# Substitutions in a minibinder against a Leptonema illini DUF2489 protein

The target was the DUF2489 domain-containing protein from Leptonema illini.

Target sequence: MPLKSDLPPHEAQALARKRLVQTCHDMLDGRLTFLEGTIKICSLRFDLGIQERDPDIIVFVGIDSLTDYLPPGHTHHLWDSNALKRLQPEFEREEAWAREYGTPACENLIRRFSQETGESAGNSIS

Starting binder: SFEELIDDLREIIAESFGMDEEDAREVAIILHDLEGYRAAGVRDPEGRAESRELKARLRAIVYRNRDAQ

Predicted structure:
Amino acid sequence: MPLKSDLPPHEAQALARKRLVQTCHDMLDGRLTFLEGTIKICSLRFDLGIQERDPDIIVFVGIDSLTDYLPPGHTHHLWDSNALKRLQPEFEREEAWAREYGTPACENLIRRFSQETGESAGNSIS
Amino acid sequence: SFEELIDDLREIIAESFGMDEEDAREVAIILHDLEGYRAAGVRDPEGRAESRELKARLRAIVYRNRDAQ
Repeated sequence: MPLKSDLPPHEAQALARKRLVQTCHDMLDGRLTFLEGTIKICSLRFDLGIQERDPDIIVFVGIDSLTDYLPPGHTHHLWDSNALKRLQPEFEREEAWAREYGTPACENLIRRFSQETGESAGNSIS
Repeated sequence: SFEELIDDLREIIAESFGMDEEDAREVAIILHDLEGYRAAGVRDPEGRAESRELKARLRAIVYRNRDAQ
């Protein structure tokens, strides 16, 4: 660990941006649901060094706002199984909708953070 | 600028879900405001209530457009 504050701000930002791109790829490739991926993107956005109302990130703020009535996947072990079963149609509907709504923003974020730095030739994004 | 941001959001929303221009713009403004509350870390009961109201409005607009296909 380089410093008591973890990483220099520029390096911490670069790491967060790399993780964002990986998260977007995982969502598009089906390794991560859009519902769970949205939670991840929203948590990462504070470390990205971008404007508060980034047009691609704010899409995921919207998806989260529309779907936060559903239990997050990492908490499912805490819920009654019959309650989760009754919510399955909602999970399926919201996941399909979230994927459709969020896919263009995922693609934009990948493009922006692959090309914005000018390091695509040597960067892990490619 | 605010108008450029709203135009960008409106474009994404309309493209993704076929929402008409006026509804897409209203959704973009709601999302802008919701992000402001989240960025400020609002946790007090009044601020949480305001965020919940914006979420309710957002849901109403999106669902009526989804139903209309």

All structures and binding changes described here were predicted by computation, and none was observed experimentally.

## 1. Arg38Gln

In the Arg38Gln variant, the predicted bond with the target was stronger than in the starting design. Arg38, on the binder's second helix, had formed a salt bridge with target Asp64 but sat close to the like charge of target Arg45. Glutamine gave up the bridge and hydrogen bonded to Arg45, while binder Ala39 settled against target Phe46. Turning a repulsion into a hydrogen bond probably outweighed the lost bridge. This candidate became the running best.

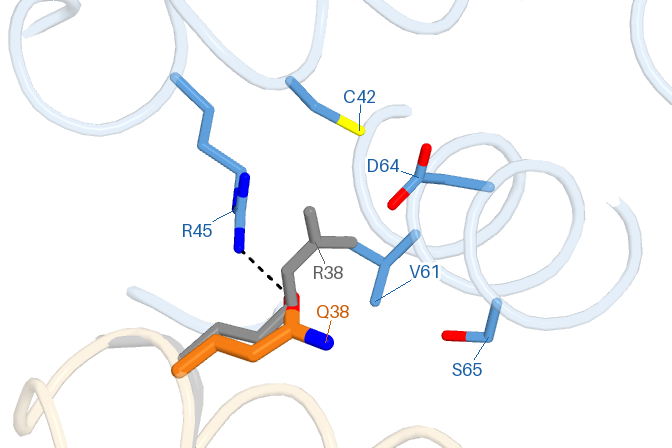
Arg38Gln near target Arg45 and Asp64, with the old side chain in gray, the new one in orange and target residues in blue. In every panel, a dashed line is a polar contact in that particular model; a bond that most other predictions lack is treated as absent in the text.

## 2. Gln38Lys

With Gln38Lys in the binder, predicted binding went down. The candidate had no reliable modelled pose, so its contacts could not be read. Lysine likely brought back the repulsion with target Arg45, and it could not accept a hydrogen bond as glutamine had.

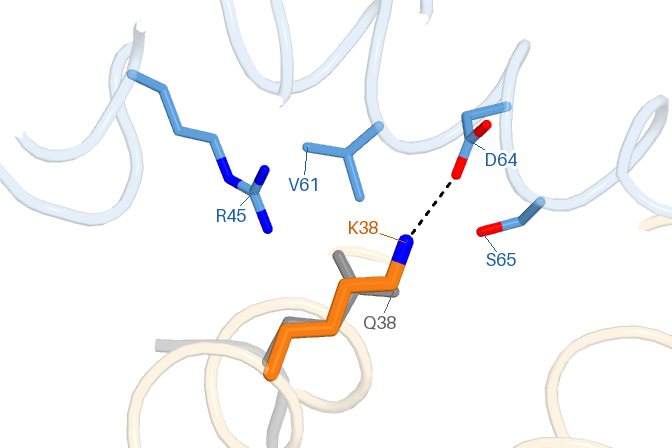
Gln38Lys with target Arg45, Val61, Asp64 and Ser65.

## 3. Gln38Glu

When Gln38Glu was applied, contact with the target was predicted to weaken. An acid might have been expected to pair with target Arg45, but glutamate lost the hydrogen bond and only grazed that residue and target Phe46. With target Asp64 also nearby, this spot may have suited a neutral amide better than either charge. Gln38 stayed.

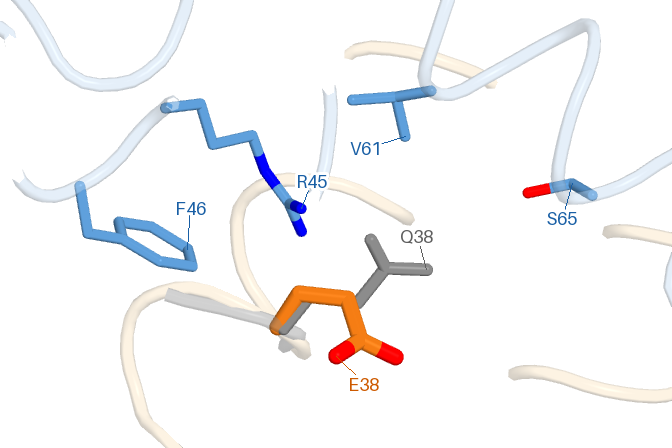
Gln38Glu with target Arg45, Phe46, Val61 and Ser65.

## 4. Arg66Met

The modelled interaction of the Arg66Met variant lost strength against the running best. Arg66, on the binder's third helix, lay near the like charge of target Arg93, but it also formed a salt bridge with target Glu94 and rested on target Trp97. The methionine candidate could not be placed with confidence. Losing the bridge presumably cost more than relieving the repulsion gained, so arginine was kept.

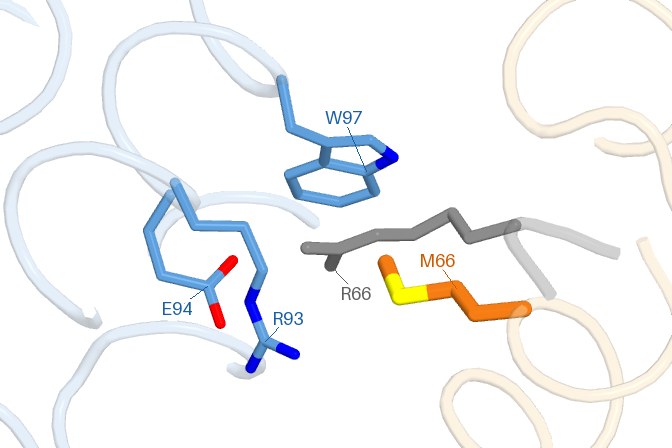
Arg66Met with target Arg93, Glu94 and Trp97.

## 5. Leu34Ile

In the Leu34Ile variant, the computed bond with the target was stronger than in the running best. Leucine, on the binder's second helix, had only brushed target Ser65, and isoleucine brushed both Ser65 and Val61. Its branch nearer the backbone may have fitted that surface better, though such light contacts explained little. Ile34 was carried forward.

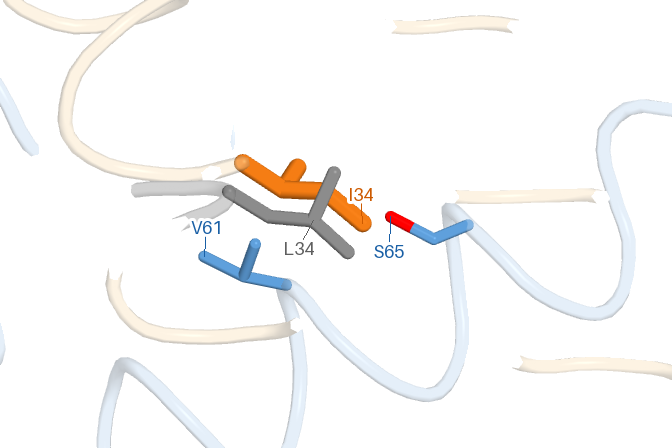
Leu34Ile with target Val61 and Ser65.

## 6. Asn65Trp

Making Asn65Trp in the binder sent predicted binding up. Neither asparagine nor the much larger tryptophan held a consistent contact with the target from this third-helix position, so the contacts left the gain unexplained. Trp65 joined the running best.

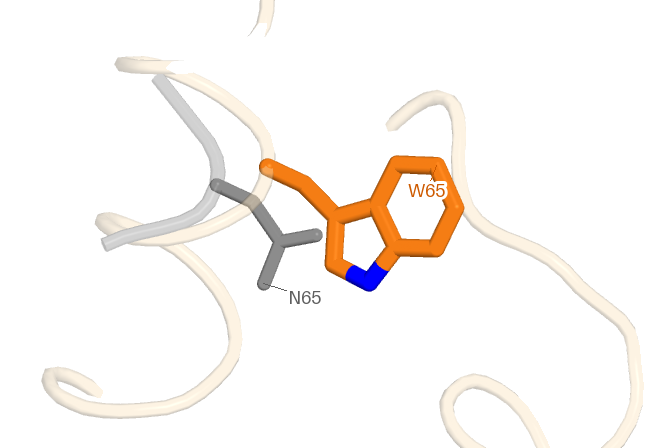
Asn65Trp, with no target residue close enough to be drawn.

## 7. Tyr63Arg

When Tyr63Arg was applied, contact with the target was predicted to weaken sharply. The tyrosine, on the binder's third helix, had lightly touched target Leu66, Tyr69 and Glu94, whereas arginine made no lasting contact. New packing of binder Leu5 on target Pro55 and binder Ser16 on target Tyr101 did not compensate. The flat, rigid ring may have covered this partly hydrophobic patch better than a flexible, charged chain could. Tyr63 remained.

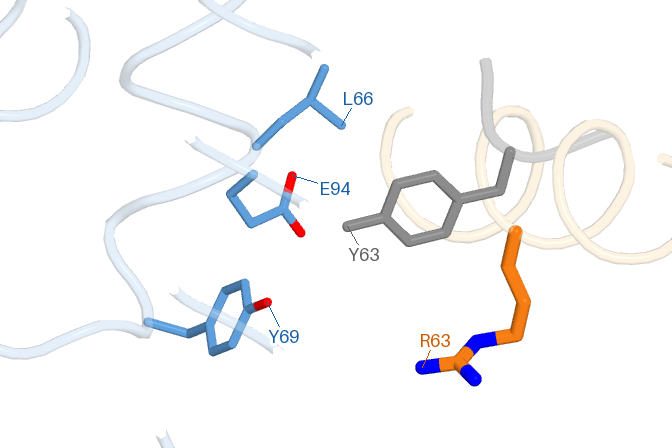
Tyr63Arg with target Leu66, Tyr69 and Glu94.

## 8. Ile12Ser

The predicted interaction of the Ile12Ser variant gained strength over the running best. Isoleucine, on the binder's first helix, had packed against Pro55 in a target loop. Serine kept that packing and added a hydrogen bond to the proline's backbone. Binder Ser16 also gained packing and a backbone hydrogen bond at target Tyr101. A small hydroxyl side chain apparently suited the exposed loop backbone, and its size may have let the helix settle closer. Ser12 was retained.

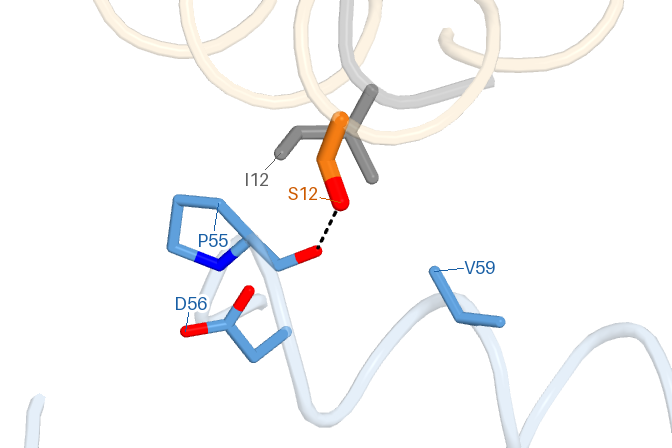
Ile12Ser with target Pro55, Asp56 and Val59.

## 9. Asp8Glu

In the Asp8Glu variant, the predicted bond with the target was about as strong as in the running best. Both acids rested against target Pro55 from the binder's first helix, so the extra methylene found no new partner. Binder Arg59 gained a hydrogen bond to the backbone of target Leu66, without evident benefit. The running best was unchanged.

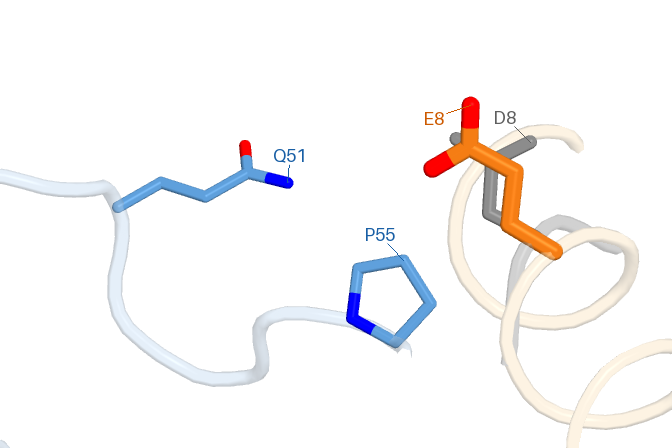
Asp8Glu with target Gln51 and Pro55.

## 10. Asp8Asn

With Asp8Asn in the binder, computed binding more or less stayed put. Asparagine leaned on target Pro55 as aspartate had. Elsewhere, binder Ser16 moved its packing from target Tyr101 to Val59, and binder Phe17 picked up target Ile63. Neither charge nor a little extra length seemed to matter at position 8, and aspartate stayed.

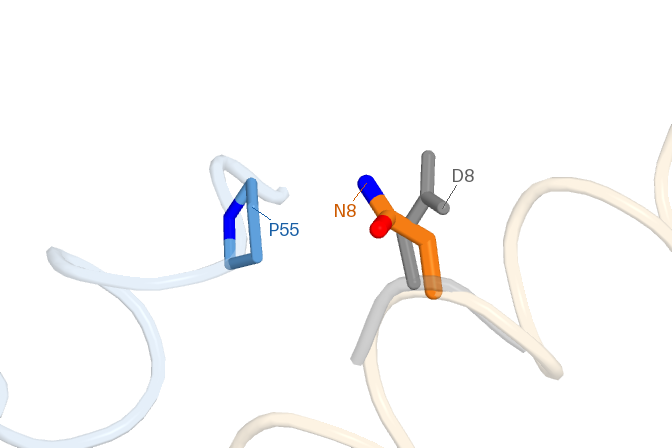
Asp8Asn with target Pro55.

## 11. Asp23Leu

When Asp23Leu was applied, contact with the target was predicted to strengthen. Neither residue made a stable target contact from this site on the binder's second helix, but other contacts shifted. Binder Ser16 left target Tyr101, hydrogen bond included, for Val59. Binder Phe17 traded target Trp97 for Leu66, and binder Trp65 came to rest on target Tyr101.

The effect was presumably indirect. Leucine generally favors a helix more than aspartate does and may have altered how the bundle sat. This candidate became the running best.

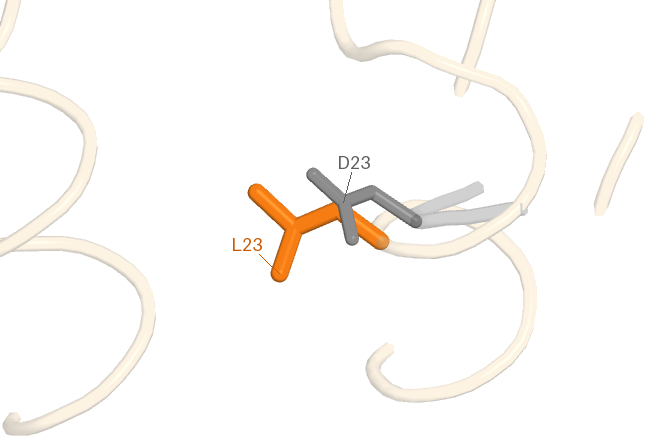
Asp23Leu, with no target residue near enough to be shown.

## 12. Arg66Gly

The modelled interaction of the Arg66Gly variant lost strength against the running best. By then binder Arg66 bridged to target Glu94, packed on target Trp97 and Tyr101, and hydrogen bonded to Tyr101. Glycine kept none of this. Binder Phe17 also lost target Leu66, and binder Arg59 lost its bonds to target Ser65 and Asp68. Together with the methionine result, this suggested that the site needed both reach and a positive tip. Arg66 stayed.

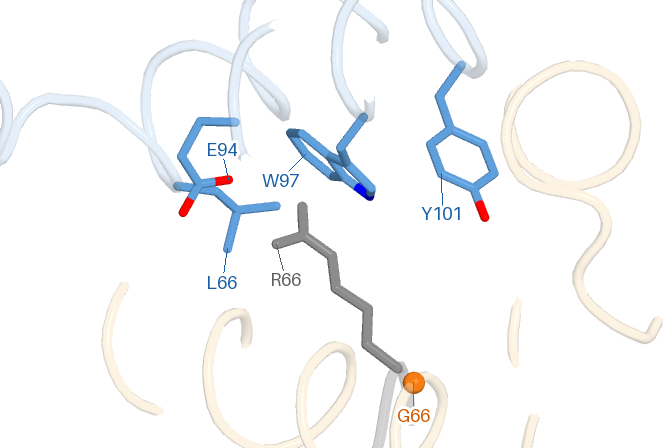
Arg66Gly with target Leu66, Glu94, Trp97 and Tyr101.

## 13. Leu31Tyr

In the Leu31Tyr variant, the predicted bond with the target was far weaker than in the running best. Leu31, on the binder's second helix, had nestled against Ile58 and Gly62 of a target helix. No trustworthy pose emerged with tyrosine. Glycine leaves a shallow hollow on a helix surface, and a bulky ring probably fitted it poorly. The substitution was dropped.

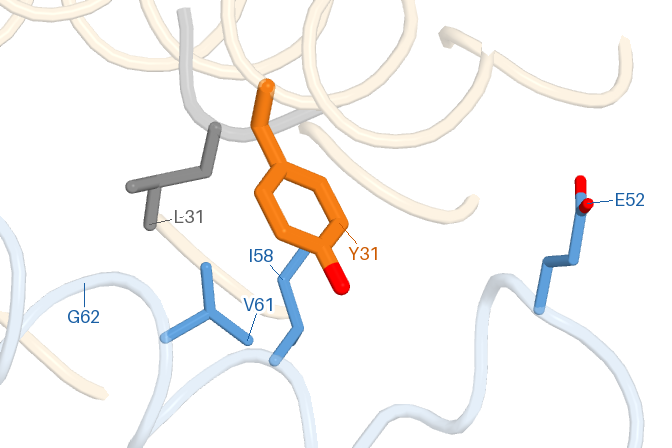
Leu31Tyr with target Glu52, Ile58, Val61 and Gly62.

## 14. Leu31Phe

Making Leu31Phe in the binder sent predicted binding steeply down. Phenylalanine still touched target Ile58 but no longer reached Gly62. Binder Phe17 shifted from target Leu66 to Trp97, and binder Arg66 lost its hydrogen bond to target Tyr101. Binder Glu35 and Arg59 gained packing on target Val61 and Tyr69, respectively. Since both aromatics fared so poorly, the ring itself was a likelier cause than tyrosine's hydroxyl. Leu31 was kept.

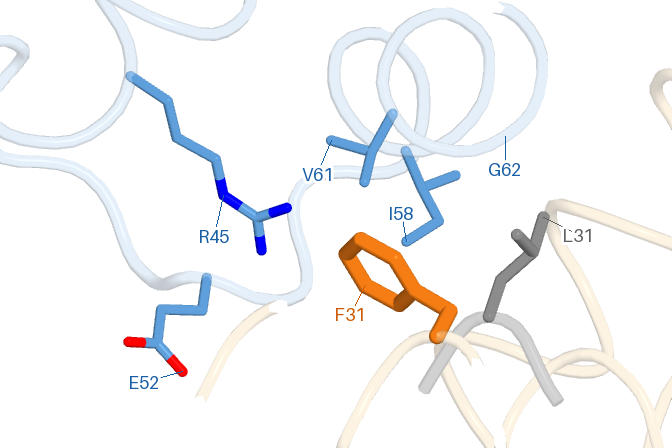
Leu31Phe with target Ile58, Val61 and Gly62.

## 15. Arg59Val

When Arg59Val was applied, contact with the target was predicted to weaken greatly. From the binder's third helix, Arg59 had hydrogen bonded to the backbone of target Ser65, packed on target Leu66 and formed a salt bridge with target Asp68. The valine candidate's pose was uncertain. A short, uncharged side chain could supply neither polar interaction, which probably explained the loss. Arg59 remained.

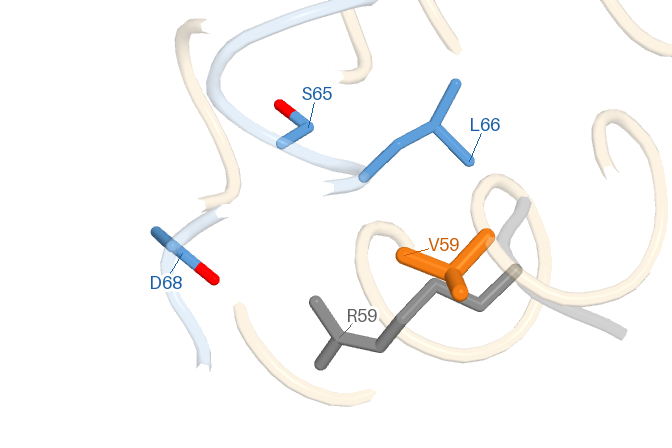
Arg59Val laid onto the earlier design's pose, with target Ser65, Leu66 and Asp68.

## 16. Leu5His

The computed interaction of the Leu5His variant lost strength against the running best. Leucine, early in the binder's first helix, had packed on target Arg53. Histidine did too, and added a hydrogen bond to that residue's backbone. However, binder Phe17 lost target Leu66 and binder Arg66 lost its hydrogen bond to target Tyr101. The local gain may have come at the cost of fit across the interface, and Leu5 stayed.

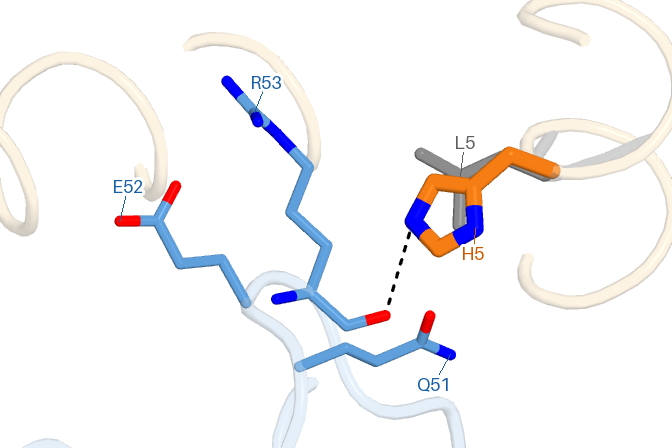
Leu5His with target Gln51, Glu52 and Arg53.

## 17. Lys55Ser

In the Lys55Ser variant, the predicted bond with the target was much weaker than in the running best. Lys55, on the binder's third helix, had lain against target Ser65 and formed a salt bridge with target Asp68. Serine lost the bridge and only skimmed Ser65. Binder Arg66 also lost its hydrogen bond to target Tyr101, while binder Phe17 and Leu31 gained packing on target Trp97 and Val61, respectively. As at position 59, a long basic side chain seemed important beside Asp68. Lysine was kept.

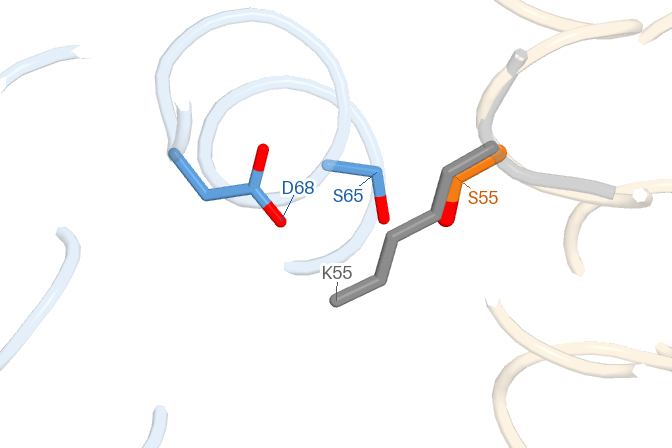
Lys55Ser with target Ser65 and Asp68.

## The best design and what the predictions favored

The best design was the candidate from Asp23Leu, which also carried Arg38Gln, Leu34Ile, Asn65Trp and Ile12Ser. It was predicted to bind far better than the starting design, with a confidently modelled interface.

Final binder: SFEELIDDLRESIAESFGMDEELAREVAIILHDIEGYQAAGVRDPEGRAESRELKARLRAIVYRWRDAQ

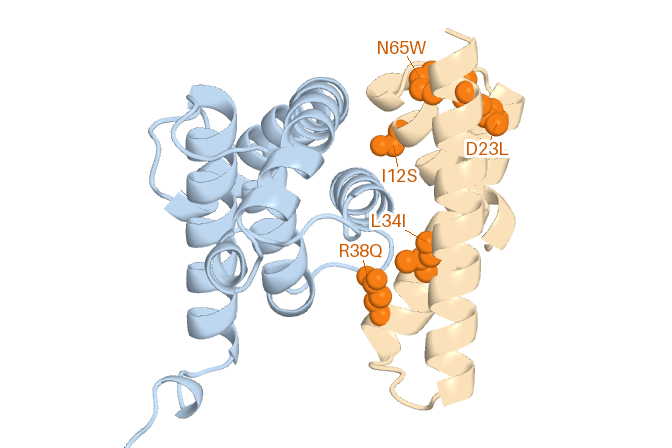
The whole final complex, with the target in pale blue, the binder in pale orange and side chains that differ from the start as orange spheres.

The predictions favored leucine at binder position 31, against target Ile58 and Gly62, and long basic side chains at binder positions 55 and 59, facing target Asp68. Binder Tyr63, which hydrogen bonded to target Glu94 and the Leu66 backbone in the final model, was just as sensitive to replacement. Arginine was preferred at binder position 66, where it reached target Glu94, Trp97 and Tyr101.

Near target Arg45, the predictions favored a neutral amide at binder position 38. Along the target's Arg53 to Pro55 loop, they favored leucine at binder position 5 and a small hydrogen bond donor at 12, while position 8 tolerated similar polar residues. Binder Leu23, Ile34 and Trp65 helped for less clear reasons. Binder Leu9, Phe17, His32, Glu35, Leu58 and Val62 also formed part of the interface but were never varied.

The changes to avoid, going by these predictions, were aromatic rings at binder position 31, either charge at 38, histidine at 5, arginine in place of the ring at 63, and shorter, uncharged side chains at 55, 59 or 66.